Mutating a minibinder against a TetR family regulator

The target was a TetR family transcriptional regulator from Alphaproteobacteria.

Target sequence: MNDTKKIRGRGRPRRFNESDAIEAAETLFHERGYDGVGVAELGAAMGIAPPSLYAAFGSKLGLFERALLAYEAQNGGILAEFLNREGPVAEVLPFFLEEAARFYSRPGAPCGCMVLSGTWNSADAEAVALTARLKQAGRDRIRDRIALERPQDAERLADFTVSLMAGLSALARDGVAQERLVAAARAAAPVYA

Starting binder sequence: MTEAEYEAYRDKAMAEMRKEFIENRKDEGGDVDDEEFIEELEDLLEDYMEDLEREYENWKARQ

This is the structural model for those sequences.
């Protein structure tokens, strides 16, 4: 009998679907946070071995960055659209918060915001820095929207808004029902009056 | 997992990663003794080892 070498384990095709792999990694990072998922688990979900993961993405951190960008591309535009509706801040911001509450608790998707929750209490300073930059950019968009109408209140209202969004994200991850999250968001409306 | 079990796992994982990158370099016709390649490989291996170490530390903290 010929001693046939295993054909696998070397020179694996590098042509896996990166978009699908990133989506799988994003789901794990979203559900479990950066610290809560290991390289082997990521590889299994992505359908690739760790060497292929590192060849394509450089590191767990590099993969996380790609997953954050994919998350923002798919989801950030939806919330930004609500924020940028025409109308007074007193109407737009409460509406935006209600829609964020609904978005964070949508059935069939990981709960909460990957950016707001993905590195909560993480020991990885570089992963925290990545989400911090995205959080700051999101806050800046909210501040700038408010400043068009109410420049003197923009910093304070932006801080309040992102604080409530972080709370809604955390409660969604705890399994609090969507109806209760929306009610909490509605309770903020007087702040913008 | 004990520390000895982790170290055995880490050593095997690191060896497999190194082997795969060297094999791919050869398959592409590259020079495995090139200083830039060696430096890039060692940097990547350091990142991988740090990722594995953090996973083990996180596991220990939950015990």
């Amino acid at each position: 009998m010929n001693d046939t070498k295993k054909i696998r384990g070397r020179g694996r095709p590098r042509r896996f679907n990166e978009s699908d792999a990133i989506e799988a990694a994003e789901t794990l990072f979203h559900e479990r946070g950066y610290d809560g998922v290991g390289v082997a688990e990521l590889g299994a979900a992505m359908g690739i071995a760790p060497p292929s993961l590192y060849a394509a993405f450089g590191s767990k951190l590099g993969l996380f960055e790609r997953a954050l960008l994919a998350y923002e591309a798919q989801n950030g535009g939806i919330l930004a659209e609500f924020l940028n509706r025409e109308g007074p801040v007193a109407e737009v911001l409460p509406f935006f918060l209600e829609e964020a509450a609904r978005f964070y608790s949508r059935p069939g998707a990981p709960c909460g915001c990957m950016v707001l929750s993905g590195t909560w209490n993480s020991a990885d300073a570089e992963a925290v820095a990545l989400t911090a930059r995205l959080k700051q950019a999101g806050r800046d968009r909210i501040r700038d929207r408010i400043a068009l109408e109410r420049p003197q209140d923009a910093e304070r209202l932006a801080d309040f808004t992102v604080s409530l969004m972080a709370g809604l994200s955390a409660l969604a991850r705890d399994g609090v029902a969507q109806e209760r999250l929306v009610a909490a968001a509605r309770a903020a409306a007087p702040v913008y009056a | 997992m004990t520390e000895a079990e982790y170290e055995a796992y880490r050593d095997k994982a690191m060896a497999e990663m190194r082997k795969e990158f060297i094999e791919n370099r050869k398959d592409e016709g590259g020079d495995v003794d090139d200083e830039e390649f060696i430096e890039e490989l060692e940097d990547l291996l350091e990142d991988y080892m740090e990722d594995l170490e953090r996973e083990y530390e996180n596991w220990k903290a939950r015990q």

Every structure and binding outcome described here was predicted by computation, and none was measured.

The first variant combined Tyr9 to Phe, Glu23 to Arg, Leu44 to Phe and Glu55 to Ile. Relative to the baseline, meaning the best design so far, it greatly weakened the predicted association. No reliable complex emerged. Binder Leu44 had rested against target Tyr54, and binder Glu55 had hydrogen-bonded to the backbone of target Val39. An isoleucine side chain cannot make that bond, although no single mutation could be blamed.

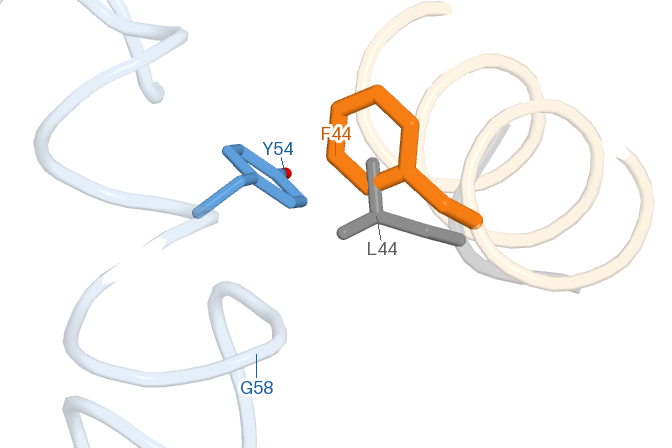
Leu44 to Phe near target Tyr54 and Gly58, overlaid on the earlier pose, with the old side chain gray, the new one orange and target residues blue. Dashes in these pictures mark polar contacts in a single prediction; the text counts only contacts that most of the models share.

With Tyr48 to His, the binder was predicted to bind far more weakly than the baseline. Tyr48, on the binder's second helix, had lain against target Pro50 and Tyr54, and the variant could not be placed with confidence. The smaller, more polar histidine ring probably covered this hydrophobic patch poorly.

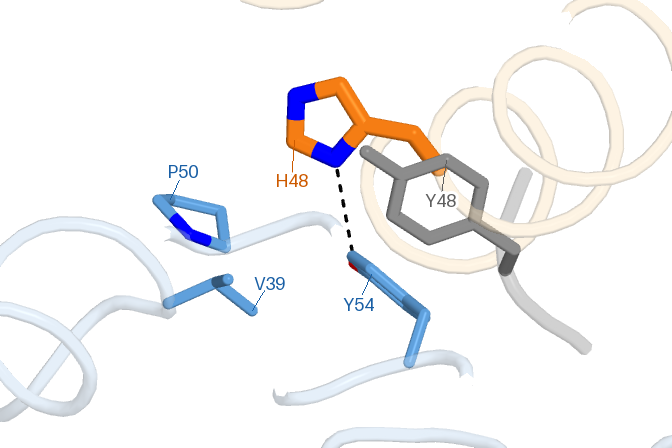
Tyr48 to His beside target Val39, Pro50 and Tyr54.

Following Glu55 to Arg, the binder was expected to hold the target less tightly. The hydrogen bond to target Val39 disappeared and the pose shifted. Arginine instead bonded to the backbone of target Asp35 and formed a salt bridge with target Glu41, but it also brought positive charge close to target Lys60. That repulsion, along with packing lost by binder Met17 and Phe21, may have outweighed the new contacts.

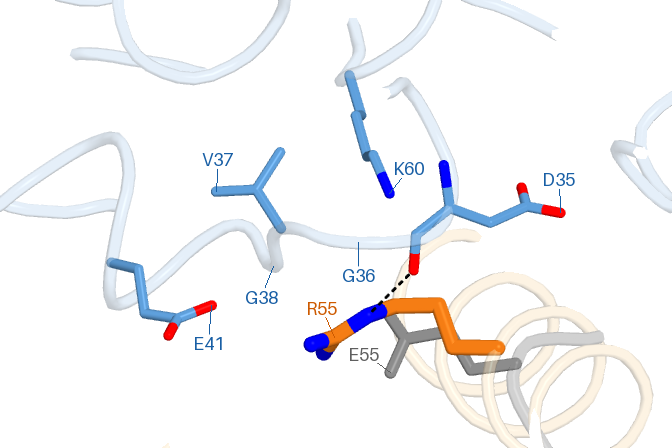
Glu55 to Arg near target Asp35, Glu41 and Lys60, with the old binder overlaid on the new pose.

Glu23 to Asp together with Asn58 to Gln weakened the modelled association. Binder position 23 had no lasting contact in either form. Binder Asn58 had hydrogen-bonded to the backbone of target Asp35, whereas glutamine merely leaned on that residue. Its extra carbon may have carried the amide out of position, though this mutation was not tested alone.

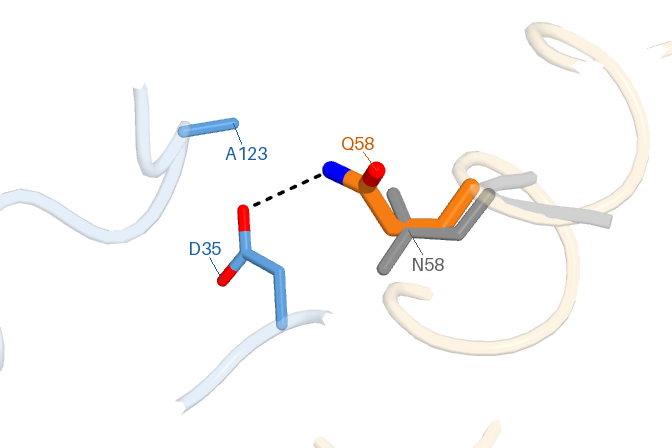
Asn58 to Gln beside target Asp35 and Ala123.

A variant carrying Asn24 to Glu and Leu44 to Trp was computed to bind much more weakly than the baseline. It had no dependable bound arrangement. Binder Asn24 had only grazed target Arg14, while binder Leu44 had sat against target Tyr54. Both variants with an aromatic residue at position 44 fared badly, suggesting limited room there, but both carried other mutations.

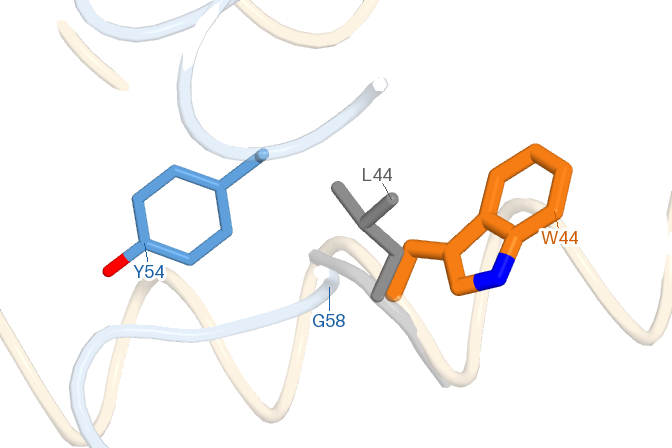
Leu44 to Trp near target Tyr54 and Gly58, overlaid on the earlier pose.

After Arg25 to Gln and Glu28 to Asp, the binder was predicted to bind more tightly, and this variant became the baseline. Neither position, both on the first helix, made steady contact before or after. The pose shifted, however, bringing binder Phe21 and Phe37 against target Ile7 and letting binder Glu40 hydrogen-bond to its backbone. The benefit seemed indirect and could not be assigned to either mutation.

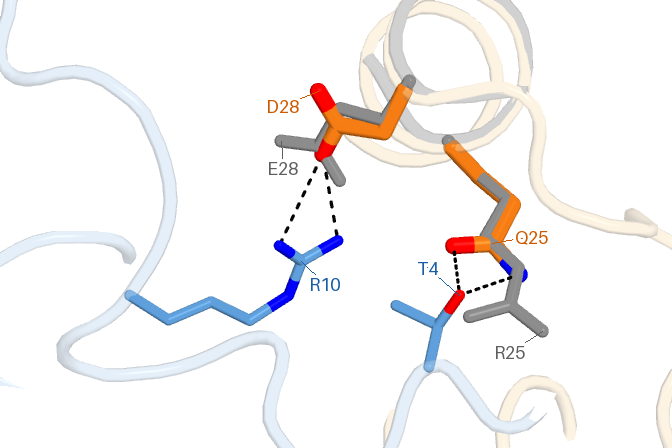
Arg25 to Gln and Glu28 to Asp with target Thr4 and Arg10, the old binder overlaid on the new pose.

Relative to this baseline, Glu55 to Asp left the predicted association about the same and was not kept. Aspartate preserved the packing against target Gly38 and the backbone bond to target Val39, and it added a salt bridge to target Lys60. Elsewhere, binder Glu40 lost its bond to target Ile7, so the gain and loss may have cancelled.

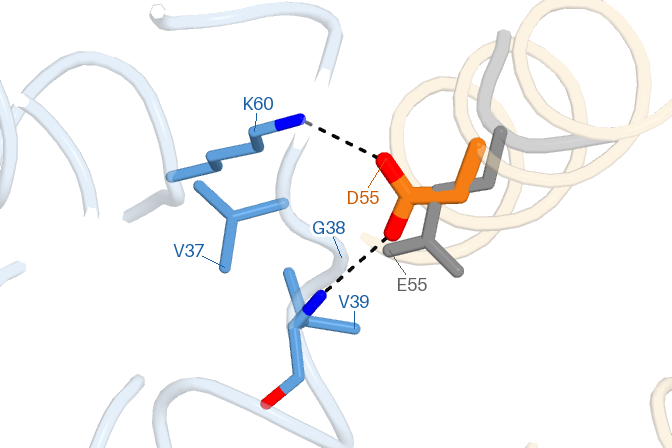
Glu55 to Asp beside target Val37, Gly38, Val39 and Lys60.

With Arg54 to Pro and Glu55 to Gln, modelled binding was far weaker than the baseline's. Glutamine retained the contacts with target Gly38 and Val39, though without the negative charge. Proline gave up the salt bridge from binder Arg54 to target Asp124, and binder Asn58 stopped packing against target Asp35. Lacking a backbone amide hydrogen, proline may also have disturbed the second helix.

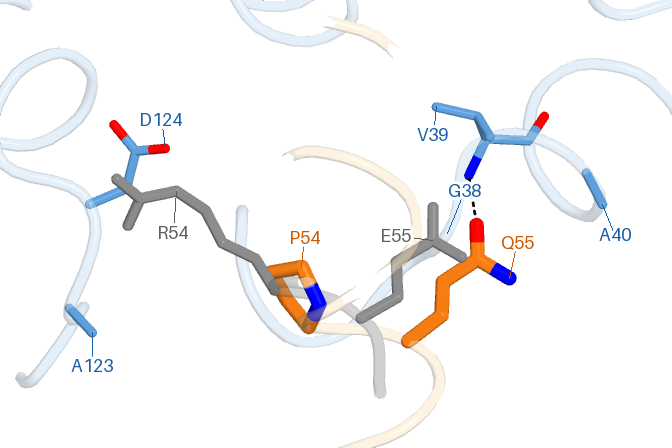
Arg54 to Pro and Glu55 to Gln near target Gly38, Val39 and Asp124.

Following Glu36 to Lys and Arg54 to His, the binder was expected to bind less tightly. Binder position 36 made no steady contact either way. Histidine, shorter than arginine and mostly uncharged, scarcely reached target Asp124, so the missing salt bridge was a plausible cause. The pose also moved, trading contacts with target Ile7 and Arg8 for packing against target Ser59.

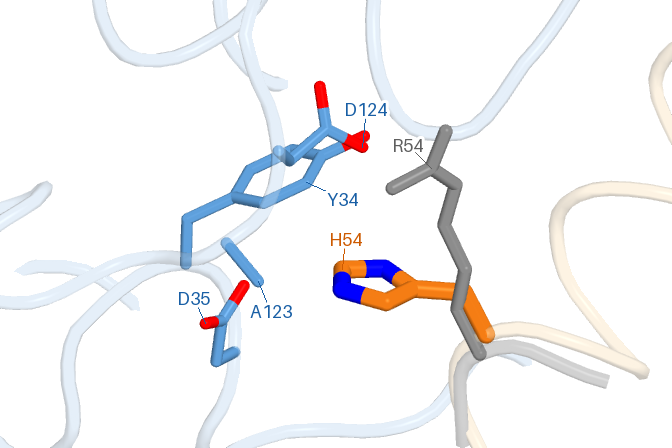
Arg54 to His beside target Tyr34, Asp35, Ala123 and Asp124.

Together, Lys12 to Glu, Phe21 to Tyr, Asp47 to Ala and Glu55 to Asp strengthened the predicted association, and all were carried forward. Binder position 12 stayed out of steady contact. Binder Tyr21 met only target Pro51, where phenylalanine had also reached Ile7, Tyr54 and Ala55. Binder Ala47 exchanged a salt bridge with target Arg8 for packing against target Tyr54, and binder Asp55 again paired with target Lys60. In the shifted pose, the binder let go of target Ile7 while its Asp51 settled against target Val39. Since Asp55 alone had been neutral, the gain probably required at least one of its companions.

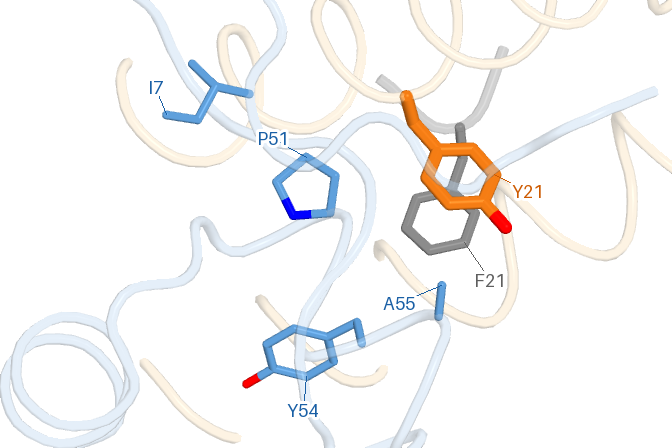
Phe21 to Tyr beside target Ile7, Pro51, Tyr54 and Ala55.

A variant with Asp28 to Glu and Asp55 to Glu, both reversions, was computed to bind more weakly than the new baseline. Binder position 28 still had no steady partner. Glu55 kept its contacts with target Gly38 and Val39 but lost the salt bridge to target Lys60, and the pose shifted, costing binder Asn58 its packing against target Asp35. The shorter acid seemed to fit this background better, although position 28 could have contributed.

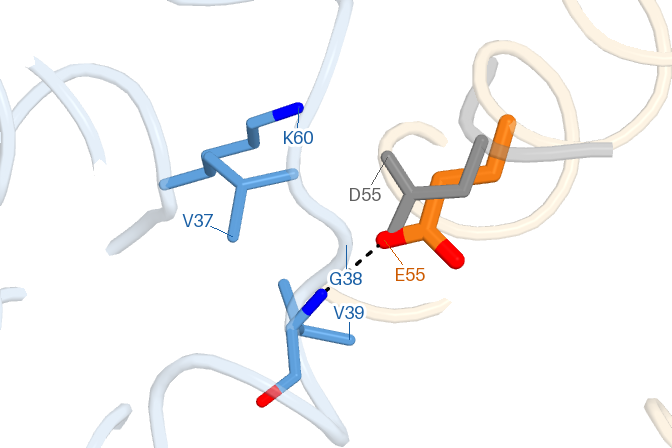
Asp55 to Glu beside target Val37, Gly38, Val39 and Lys60.

After Leu44 to Ala, the binder was predicted to bind more tightly, and the mutation joined the baseline. Leucine had pressed against target Tyr54, whereas alanine hardly brushed it. No new contact explained the improvement. One possibility was that less bulk let the second helix sit more comfortably, a reminder that a side chain can touch the target without helping.

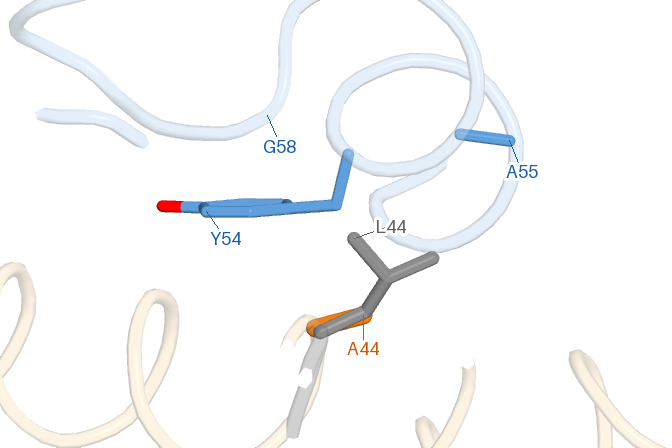
Leu44 to Ala beside target Tyr54, Ala55 and Gly58.

Ala44 to Ser did not appreciably alter the modelled association, so alanine stayed. Both side chains only skimmed target Tyr54. The tolerance for an added hydroxyl suggested that small size mattered more here than hydrophobic character.

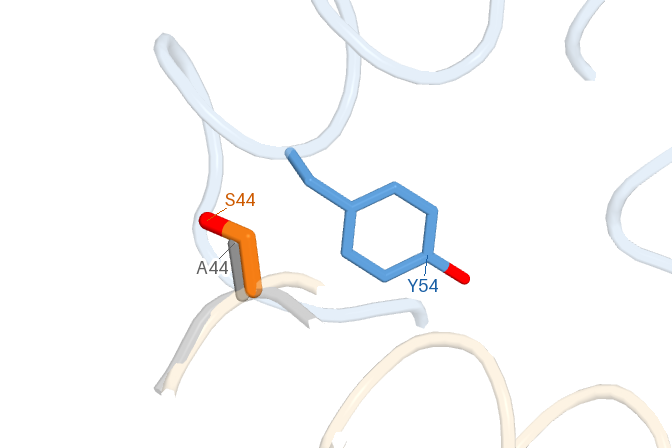
Ala44 to Ser beside target Tyr54.

With Asp51 to Asn and Arg54 to Asn, the binder was predicted to bind far more weakly than the baseline. Its placement became uncertain. Binder Asp51 had nestled among target Val39, Tyr54 and Lys60, hydrogen-bonding to the tyrosine and to the lysine's backbone, while binder Arg54 had paired with target Asp124. Asparagine resembles aspartate in shape but replaces an accepting oxygen with a donor group. That change or the removal of either charge could have mattered.

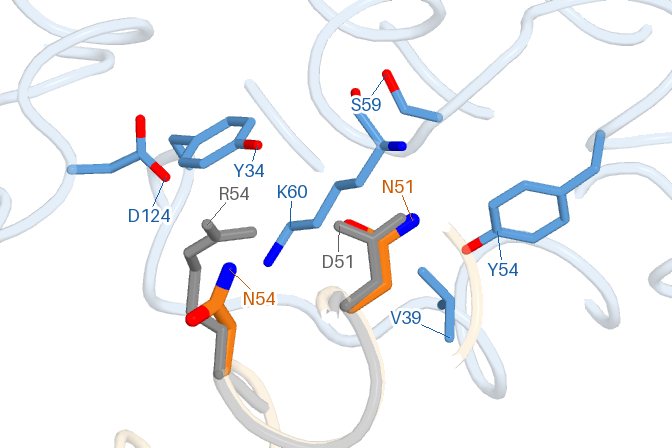
Asp51 to Asn and Arg54 to Asn near target Tyr54, Lys60 and Asp124, overlaid on the earlier pose.

Following Glu20 to Gln, Ala47 to Trp, Tyr48 to Glu and Arg54 to Tyr, the expected binding was much looser. No convincing complex was found. In the baseline, binder Glu20 had touched target Pro51, binder Ala47 had fitted against target Tyr54 and Ser59, and binder Tyr48 had covered target Val39, Pro50 and Tyr54. Crowding by tryptophan, a charge on the hydrophobic patch and removal of the partner for target Asp124 were all plausible, inseparable causes.

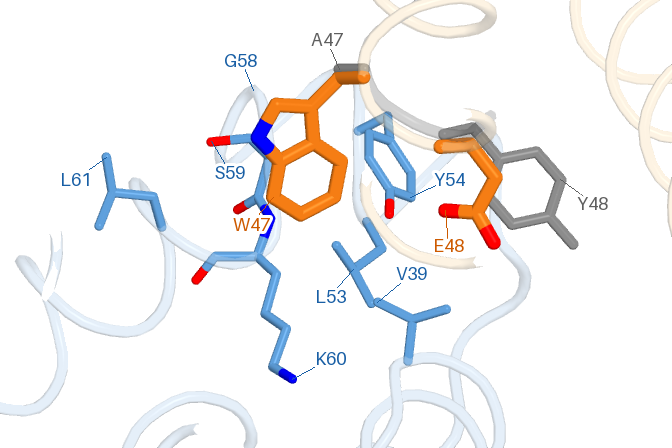
Ala47 to Trp and Tyr48 to Glu near target Val39, Tyr54 and Ser59, overlaid on the earlier pose.

Relative to the baseline, Arg62 to Lys left the computed association essentially unchanged and was not adopted. Arginine had hydrogen-bonded to the backbone of target Asp35, while lysine made only glancing contact with target Asp35 and Gly36. This bond, near the binder's C-terminus, apparently contributed little.

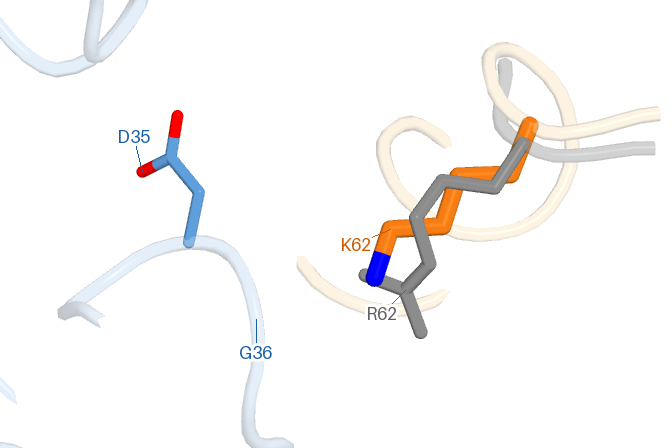
Arg62 to Lys beside target Asp35 and Gly36.

The Asp51 to Phe variant was predicted to bind far more weakly than the baseline. It yielded no trustworthy pose, and this time position 51 alone was responsible. A phenyl ring cannot accept aspartate's hydrogen bonds from target Tyr54 and the backbone of target Lys60, and it was probably too large for the space as well.

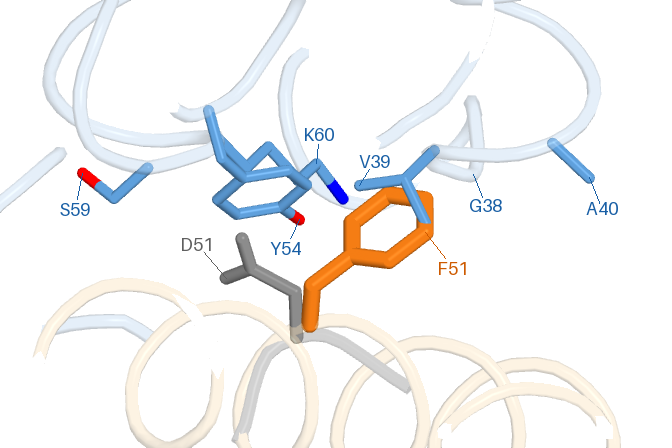
Asp51 to Phe near target Val39, Tyr54 and Lys60, overlaid on the earlier pose.

After Tyr9 to Glu, Glu20 to Asp, Ala47 to Ile and Asp55 to Met, the binder was expected to bind much less tightly. The complex was too uncertain to show new contacts. Methionine could not reproduce the bonds from binder Asp55 to target Val39 and Lys60, and isoleucine may have crowded target Tyr54. Effects from binder positions 9 and 20, previously near target Ala40 and Pro51 respectively, could not be excluded.

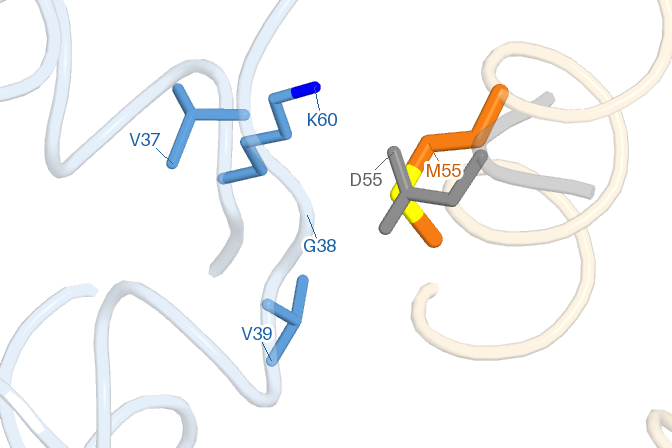
Asp55 to Met beside target Val37, Gly38, Val39 and Lys60.

The best design overall was the variant that introduced Leu44 to Ala, which also carried Lys12 to Glu, Phe21 to Tyr, Arg25 to Gln, Glu28 to Asp, Asp47 to Ala and Glu55 to Asp. It had a confidently modelled interface and was predicted to bind far better than the starting design.

Final binder sequence: MTEAEYEAYRDEAMAEMRKEYIENQKDDGGDVDDEEFIEELEDALEAYMEDLERDYENWKARQ

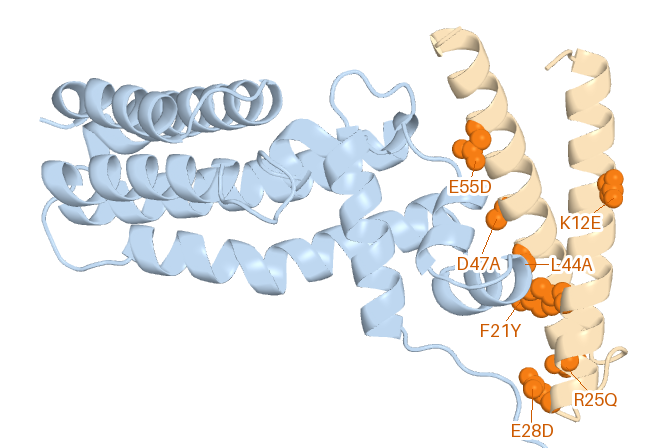
The whole final complex, with the target pale blue, the binder pale orange and side chains that differ from the start as orange spheres.

The predictions favored a binder whose second helix carried most of the interface. The clearest preferences were Tyr48, a large aromatic residue over target Val39, Pro50 and Tyr54, and Asp51, a short acid bonded to target Tyr54 and the backbone of target Lys60. Binder position 55 favored an acid, apparently aspartate in the final background, facing target Val39 and Lys60. Combined mutations also supported binder Arg54 opposite target Asp124 and binder Asn58 at the backbone of target Asp35. On the first helix, Met17, Glu20 and Tyr21 gathered around target Pro51, though none was tested alone.

Beside target Tyr54, the predictions favored small side chains at binder position 44 and, less certainly, 47. They disfavored histidine at 48, a bulky hydrophobic residue at 51 and positive charge at 55, and they went against every variant that replaced Arg54.